# Mutating a minibinder against a TF-B3 domain-containing protein

The target is a TF-B3 domain-containing protein from Hyphomicrobiales.

Target sequence: MTNLNDLTPKFRHVRLLLAREKDHPGGDREEGYDVLAPLKSDGRIDAEEWKSHRASCRVRRFRTGEEDLVGRLRRKPGGQWYFDYAEGDRDDEIGFHFGDERFVTGEYVSIERNGAMHTYQVARVERP

Starting binder sequence: MSKKEINLAIAKRVAKLLLPILDDKHKQIAIEGHEDGDPKKGKEHAAVVKEKLPPEDAELVIKQHYDNHRAMDIVAEILKNN

This is the structural model for those sequences.
Amino acid sequence: MTNLNDLTPKFRHVRLLLAREKDHPGGDREEGYDVLAPLKSDGRIDAEEWKSHRASCRVRRFRTGEEDLVGRLRRKPGGQWYFDYAEGDRDDEIGFHFGDERFVTGEYVSIERNGAMHTYQVARVERP
Amino acid sequence: MSKKEINLAIAKRVAKLLLPILDDKHKQIAIEGHEDGDPKKGKEHAAVVKEKLPPEDAELVIKQHYDNHRAMDIVAEILKNN
């Protein structure tokens, strides 16, 4: 459970939207991620603040027509970040990870998923 | 066999290899490399594994650290409790 008193001034709510969904002829479909994490001034995740506040670093995947997945922001031994969903081993997120990306509103980030790179736009970076 | 059963089996095999070769300091390094994603501690753990295990066993252990976070979560709990 995230306690608001455990959030530092660096915590931001980041919304990522999949960049390739804009022109879908079947109507608006929106998918992406909400990430609650501490950011450095350049927009990169602050790994030391994350380490000290892991329980507060959460992720929510949303996709129109599907239930949200909720999980934790975690880090691999090599330093890459990934999303660990609370409902166990979800294969559709296998290989999902990203490096030291900058989360700055309006900019784009690349996230590897199943061996392929996917582009997300940083739609929002807000105080929690 | 379910993914949970597979991960437990992998975790037991990895823990069996690690427990005889890691002192308390190096157990903690392995745990923190995994849980904190600390590249320096991850590299230090890998070096100990390569030094003290036969090459095939070392490759198995190192692969699980990078590819199978579920099994390694179980291993970390085993190391904390032994």

Every structure and binding outcome here is predicted by computation rather than measured.

Round 1. What E35N produces, in the binder's second helix, is essentially unaltered predicted binding. Glutamate and asparagine both hydrogen-bond to target R54 through their backbone, which probably explains why the side chain can shorten and lose its charge. The starting design remains the reference, the best design so far, on which each variant is built.

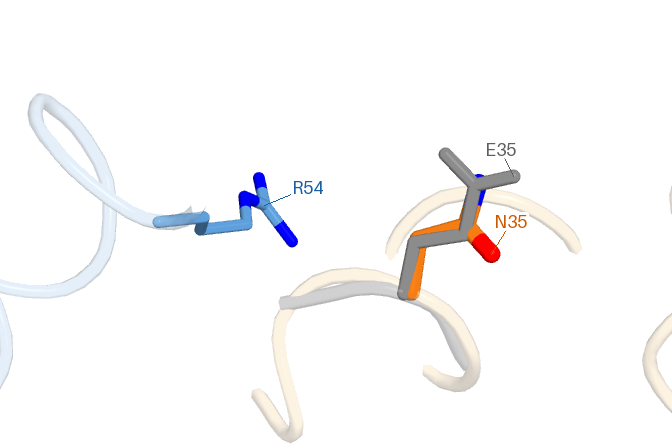
E35N beside target R54, with the old side chain in gray, the new one in orange and the target in blue. Each close-up shows one of several predicted models, with close polar atoms joined by dashes; the text follows the consensus of the predictions, so the two can differ.

Round 2. Modeling suggests that, with R70K in helix 5, the binder retains its affinity. Lysine keeps arginine's salt bridge to target D84 and its hydrogen bond to the backbone of target Y85, so either long, positive side chain seems to serve. Binder H34 also gains a hydrogen bond to target R74, without evident benefit. The reference stays.

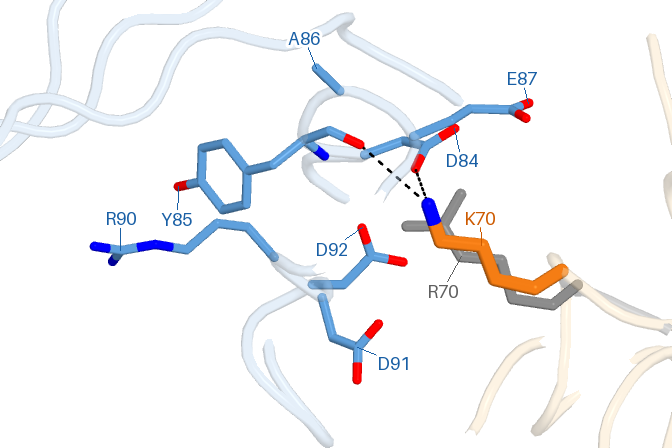
R70K among target residues including D84, Y85 and D92.

Round 3. As a result of Y66F in helix 4, predicted affinity holds. Tyrosine rests against target P77, whereas phenylalanine lies against target G78 and makes a backbone hydrogen bond to target K76. The hydroxyl looks dispensable at this loop, but removing it offers no advantage, and Y66 stays.

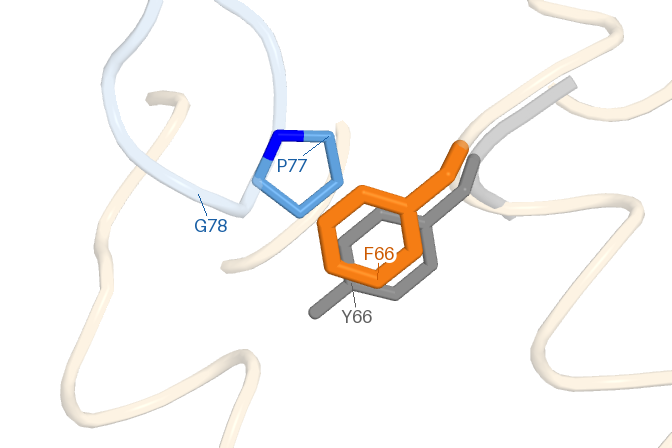
Y66F beside target P77 and G78.

Round 4. What G33V does, in helix 2, is sharply reduce predicted binding. The glycine only grazes target P77, and with valine the binder cannot be placed reliably on the target. A branched side chain may crowd the approach or disturb the binder's own packing, though there are no trustworthy new contacts to check. G33 is kept.

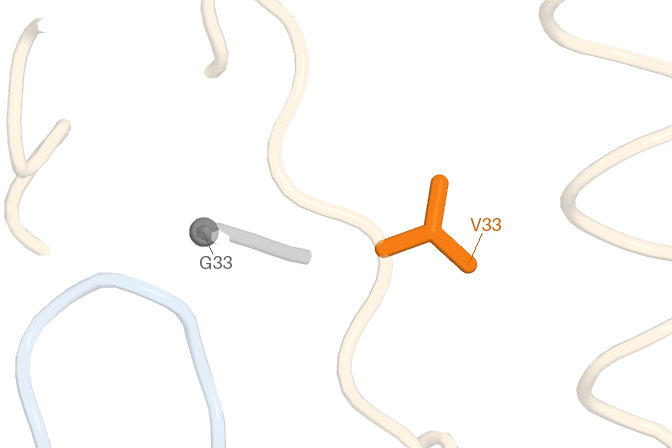
G33V, with the variant laid onto the reference pose.

Round 5. For the G37D variant, computed affinity falls far below the reference. This glycine, in the loop after helix 2, lightly brushes target R75, K76, P77 and G79; the aspartate variant has no dependable bound position. An acid might seem suited to those basic neighbors, but the loop probably needs glycine's small size or backbone freedom. The mutation is dropped.

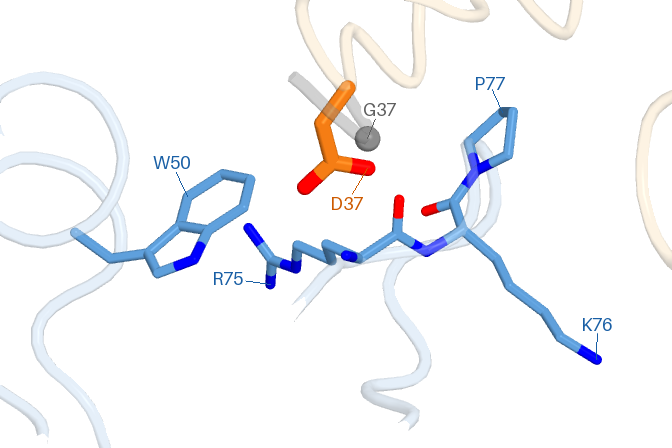
G37D with target W50, R75, K76 and P77.

Round 6. Together, N7V, D36L and Y66F push predicted binding neither up nor down. Binder position 7 makes no steady target contact either way. In helix 2, D36 leans on target K51 and forms a salt bridge with target R54; leucine loses the bridge but lies against both, perhaps compensating through their aliphatic stems. F66 contacts target P77 and G78. Elsewhere, binder H34 hydrogen-bonds to target R74 and binder H65 meets target P77, while binder E35 loses its backbone bond to R54. None of the three is carried forward.

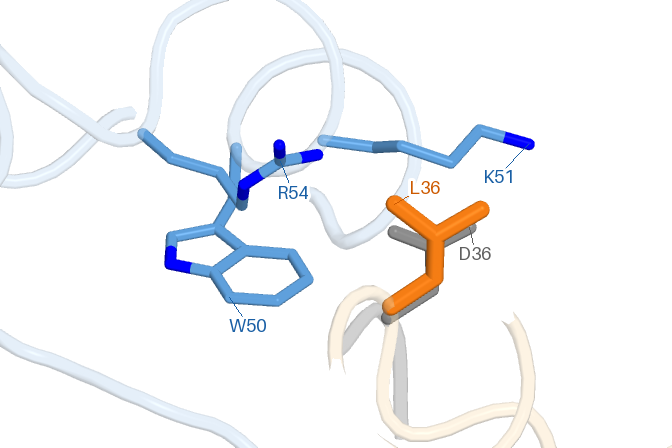
D36L beside target W50, K51 and R54.

Round 7. What D36Q produces is weaker predicted binding. The variant has no reliable placement, so its contacts cannot be read. Losing the salt bridge to target R54 is unlikely to be the whole story, since the leucine variant lost it too. Perhaps glutamine offers neither aspartate's charge nor leucine's hydrophobic packing. D36 stays.

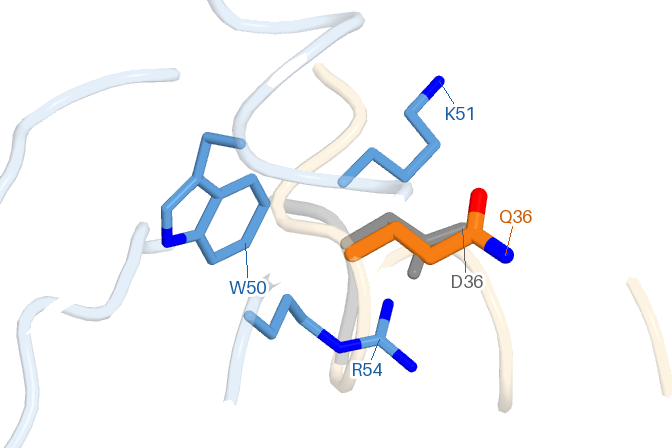
D36Q beside target W50, K51 and R54.

Round 8. Modeling suggests that, with N7Y, G33I and G37I, the binder loses much of its affinity. No credible bound arrangement emerges. The mutations cannot be separated, but N7 has no steady target contact, whereas both glycines skim target P77 and each has already fared badly when replaced alone. Bulk at the glycines is the likelier cause, and the set is discarded.

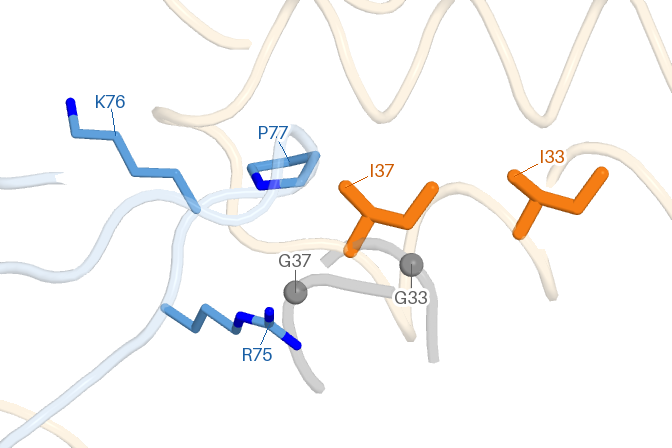
G37I and G33I laid onto the reference pose, near target R75, K76 and P77.

Round 9. As a result of K3Y in helix 1, expected affinity is little changed. Lysine only just reaches target D89 and D91, while tyrosine settles against target D89 and R90. Binder K4 also meets D89, and binder R70 adds a hydrogen bond to the R90 backbone and a salt bridge to target D92. Extra contacts along this acidic stretch apparently count for little, and the reference stands.

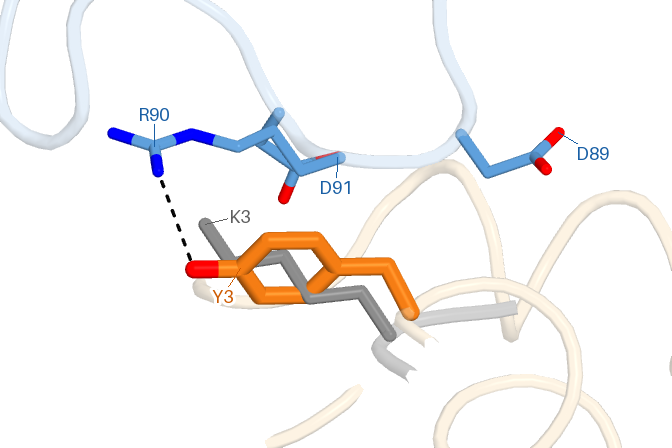
K3Y with target D89, R90 and D91.

Round 10. What K3R does, basically, is leave predicted binding as it was. Arginine turns lysine's glancing contact into a salt bridge with target D91. Such a pair, if exposed, may barely repay the cost of shedding water. The mutation is not kept.

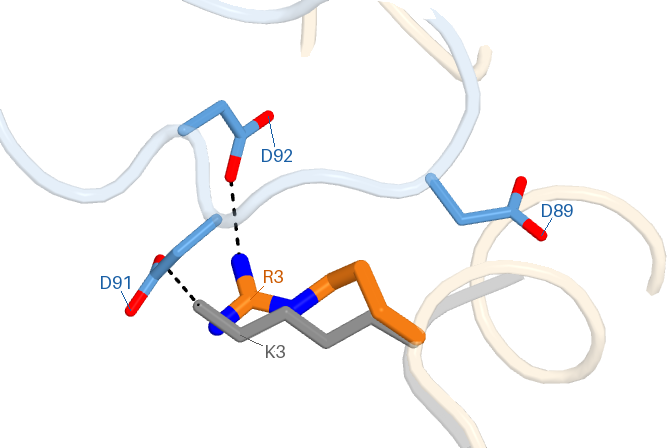
K3R with target D89, D91 and D92.

Round 11. For the Y66N variant, modeled affinity stays level with the reference. Asparagine gives up most of the ring's contact with target P77, but neighboring binder H65 now packs against that proline, which may make up the difference. The ring at 66 appears optional, though the reference retains it.

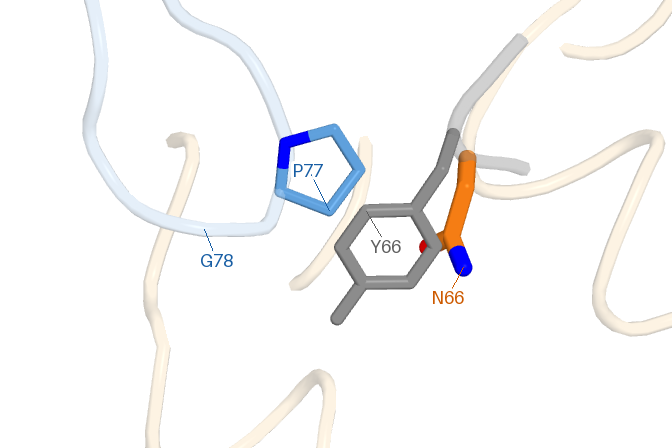
Y66N beside target P77 and G78.

Round 12. In combination, K3Q, E35K and D73E push predicted binding steeply downward. In the reference, D73 in helix 5 pairs with target R74 while sitting near the like charge of target D84; the variant cannot be positioned with confidence. A longer acid might upset that balance, or K35 might repel target R54. Position 3, tolerant so far, is a weaker suspect. All three are dropped.

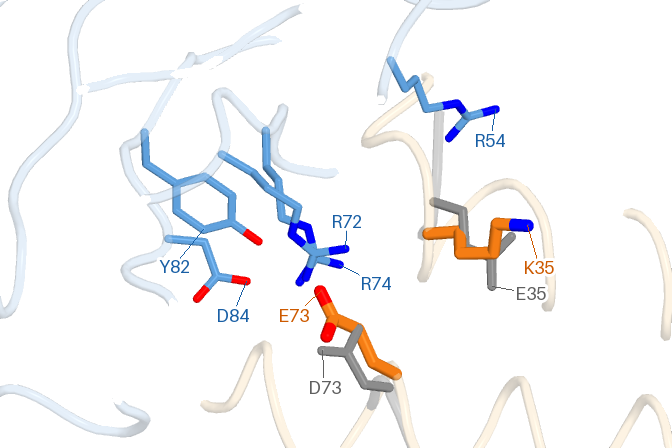
D73E and E35K laid onto the reference pose, with target R54, R72, R74, Y82 and D84.

Round 13. What K3E, H34Y and G42S produce is tighter predicted binding. In helix 2, H34 only brushes target R74, R75 and P77, whereas Y34 hydrogen-bonds to R74. In helix 3, G42 has no steady contact, whereas S42 sits against target P77 and hydrogen-bonds to its backbone. E3 makes no lasting contact. Binder H65 also meets P77, and binder R70 loses its bond to target Y85. Earlier variants gained the bond to R74 and the H65 contact without benefit, which hints at a role for serine, but no mutation is isolated. All three enter the new reference.

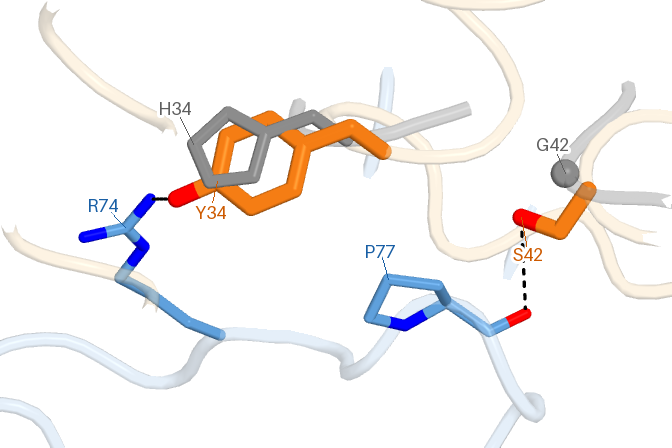
H34Y and G42S with target R74 and P77.

Round 14. Modeling suggests that, with G37D on this new reference, the binder loses a great deal of affinity. Where glycine made only light contact, aspartate presses against target W50, R74 and R75, forming a salt bridge with R74 and a hydrogen bond to the R75 backbone. The binder shifts, and its D36, D38 and P39 make new contacts with target R54, K51 and R75, respectively. However, binder Y34 loses its bond to R74, and D36 its packing against K51. The aspartate seems to fit only by displacing a better arrangement, and G37 stays.

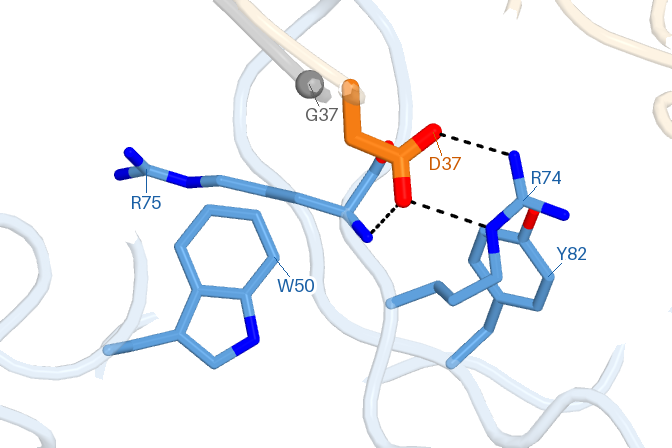
G37D with target W50, R74, R75 and Y82, with the old binder laid onto the new pose.

Round 15. As a result of H65F in helix 4, predicted affinity increases. Both rings lie against target P77, so the partner is unchanged. Phenylalanine is more hydrophobic and cheaper to take out of water, which plausibly makes it a better match for proline's nonpolar ring. H65F joins the reference.

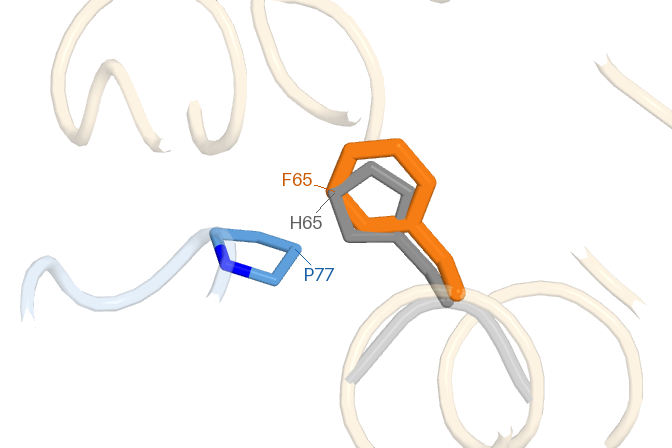
H65F beside target P77.

Round 16. What H45F does, in helix 3, is boost predicted binding. Neither residue is in steady contact with the target, and the one gain is elsewhere, a salt bridge from binder R70 to target D89. Phenylalanine may improve the binder's own packing, but the contacts do not establish a cause. This variant becomes the reference.

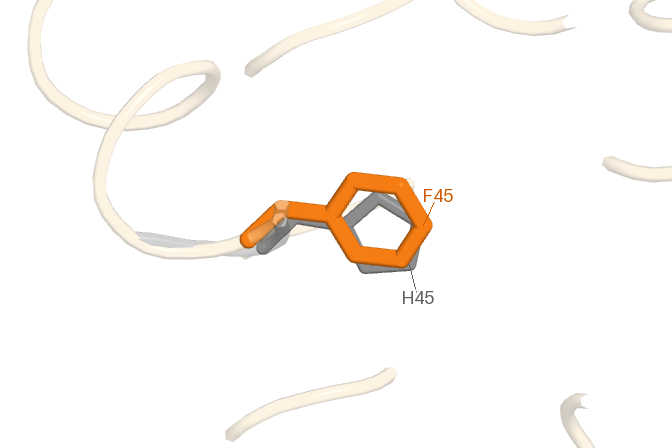
H45F on the binder, with no target residue close enough to draw.

Round 17. For the variant with E3S, D36E and H69Q, computed affinity falls relative to the reference. S3 removes an acid from near target D89, and Q69, in helix 5, preserves histidine's packing against target Y82. E36 still leans on target K51, but its salt bridge moves from target R54 to K51. Binder P39 leaves target G78, and binder R70 loses D89 and approaches the like charge of target R74. These rearrangements could explain the decline, though no single mutation can be blamed. The reference is unchanged.

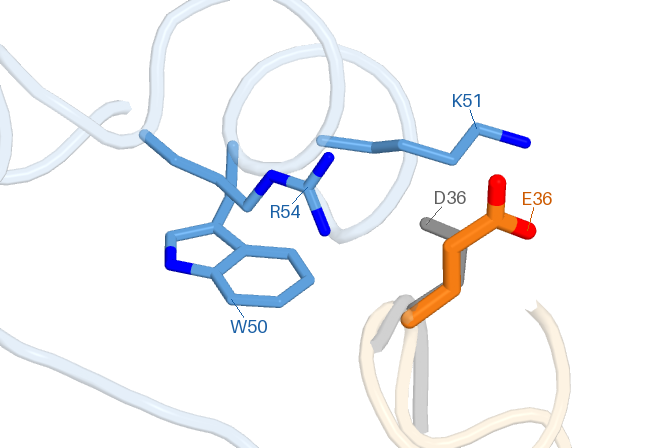
D36E beside target W50, K51 and R54.

Round 18. Basically, P39E in helix 3 moves predicted binding in neither direction. Glutamate rests against target G78 as proline does, suggesting that this contact does not depend on the ring. P39 is retained.

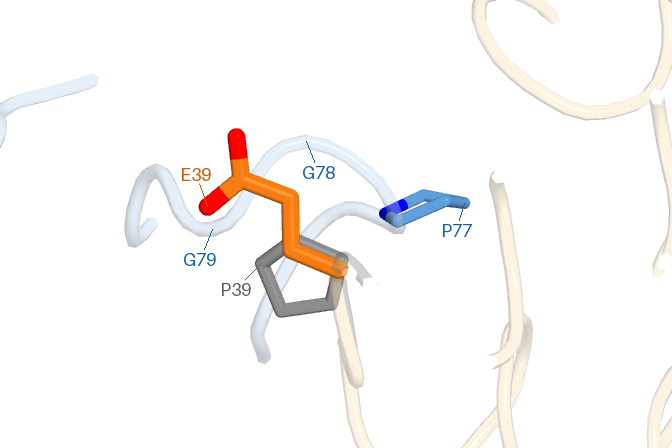
P39E with target P77, G78 and G79.

Round 19. What E3K, E35S and D73F produce is far weaker predicted binding. The complex is too uncertain for its contacts to be read. Lysine at 3 was present at the start, and position 35 bonds through its backbone, so suspicion falls on F73, which cannot form aspartate's salt bridge to target R74. Still, both variants that alter D73 also alter positions 3 and 35, leaving the cause unresolved. The set is not kept.

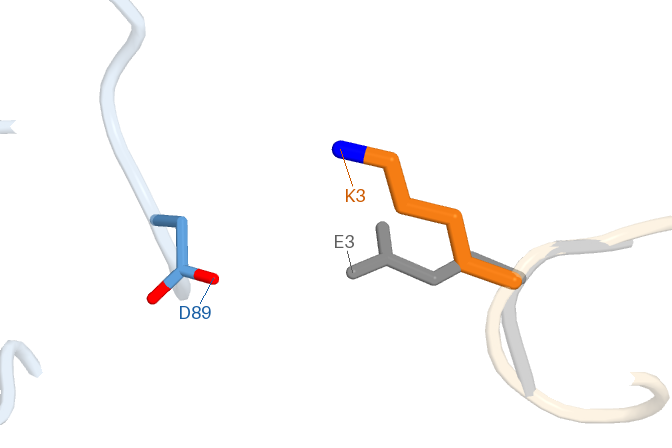
E3K laid onto the reference pose, near target D89.

The best design overall is the reference from round 16, carrying K3E, H34Y, G42S, H45F and H65F. It is predicted to bind far better than the starting design, with a confidently modeled interface.

Final binder sequence: MSEKEINLAIAKRVAKLLLPILDDKHKQIAIEGYEDGDPKKSKEFAAVVKEKLPPEDAELVIKQFYDNHRAMDIVAEILKNN

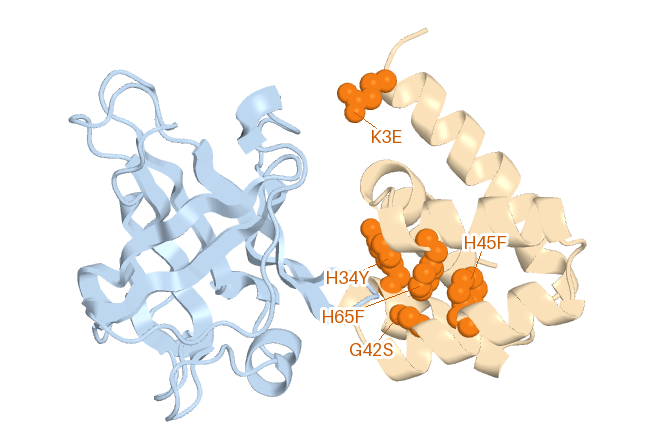
The whole final complex, with the target in pale blue, the binder in pale orange and the side chains that differ from the start as orange spheres.

The predictions favor a binder that fits closely around target P77. Phenylalanine suits binder position 65 better than histidine, and a small serine at 42 can both touch the proline and bond to its backbone. That serine is favored as part of a set with E3 and with Y34, which hydrogen-bonds to target R74. Phenylalanine at 45 also helps, apparently indirectly.

Around that center, the favored design meets target K51 and R54 with aspartate at 36 and the backbone of 35, target Y82 with histidine at 69, target D84 and D89 with arginine at 70, and target R74 with aspartate at 73. On the starting design, lysine at 70 is tolerated, as is leucine at 36 in the combination tried. Binder positions 3, 39 and 66 accept quite different side chains with little predicted effect.

Above all, the predictions argue against replacing binder G33 or G37 with branched side chains, or G37 with an acid, even when new contacts result. They also disfavor glutamine at 36 and, less certainly because other mutations came along, glutamate at 36 or replacement of D73.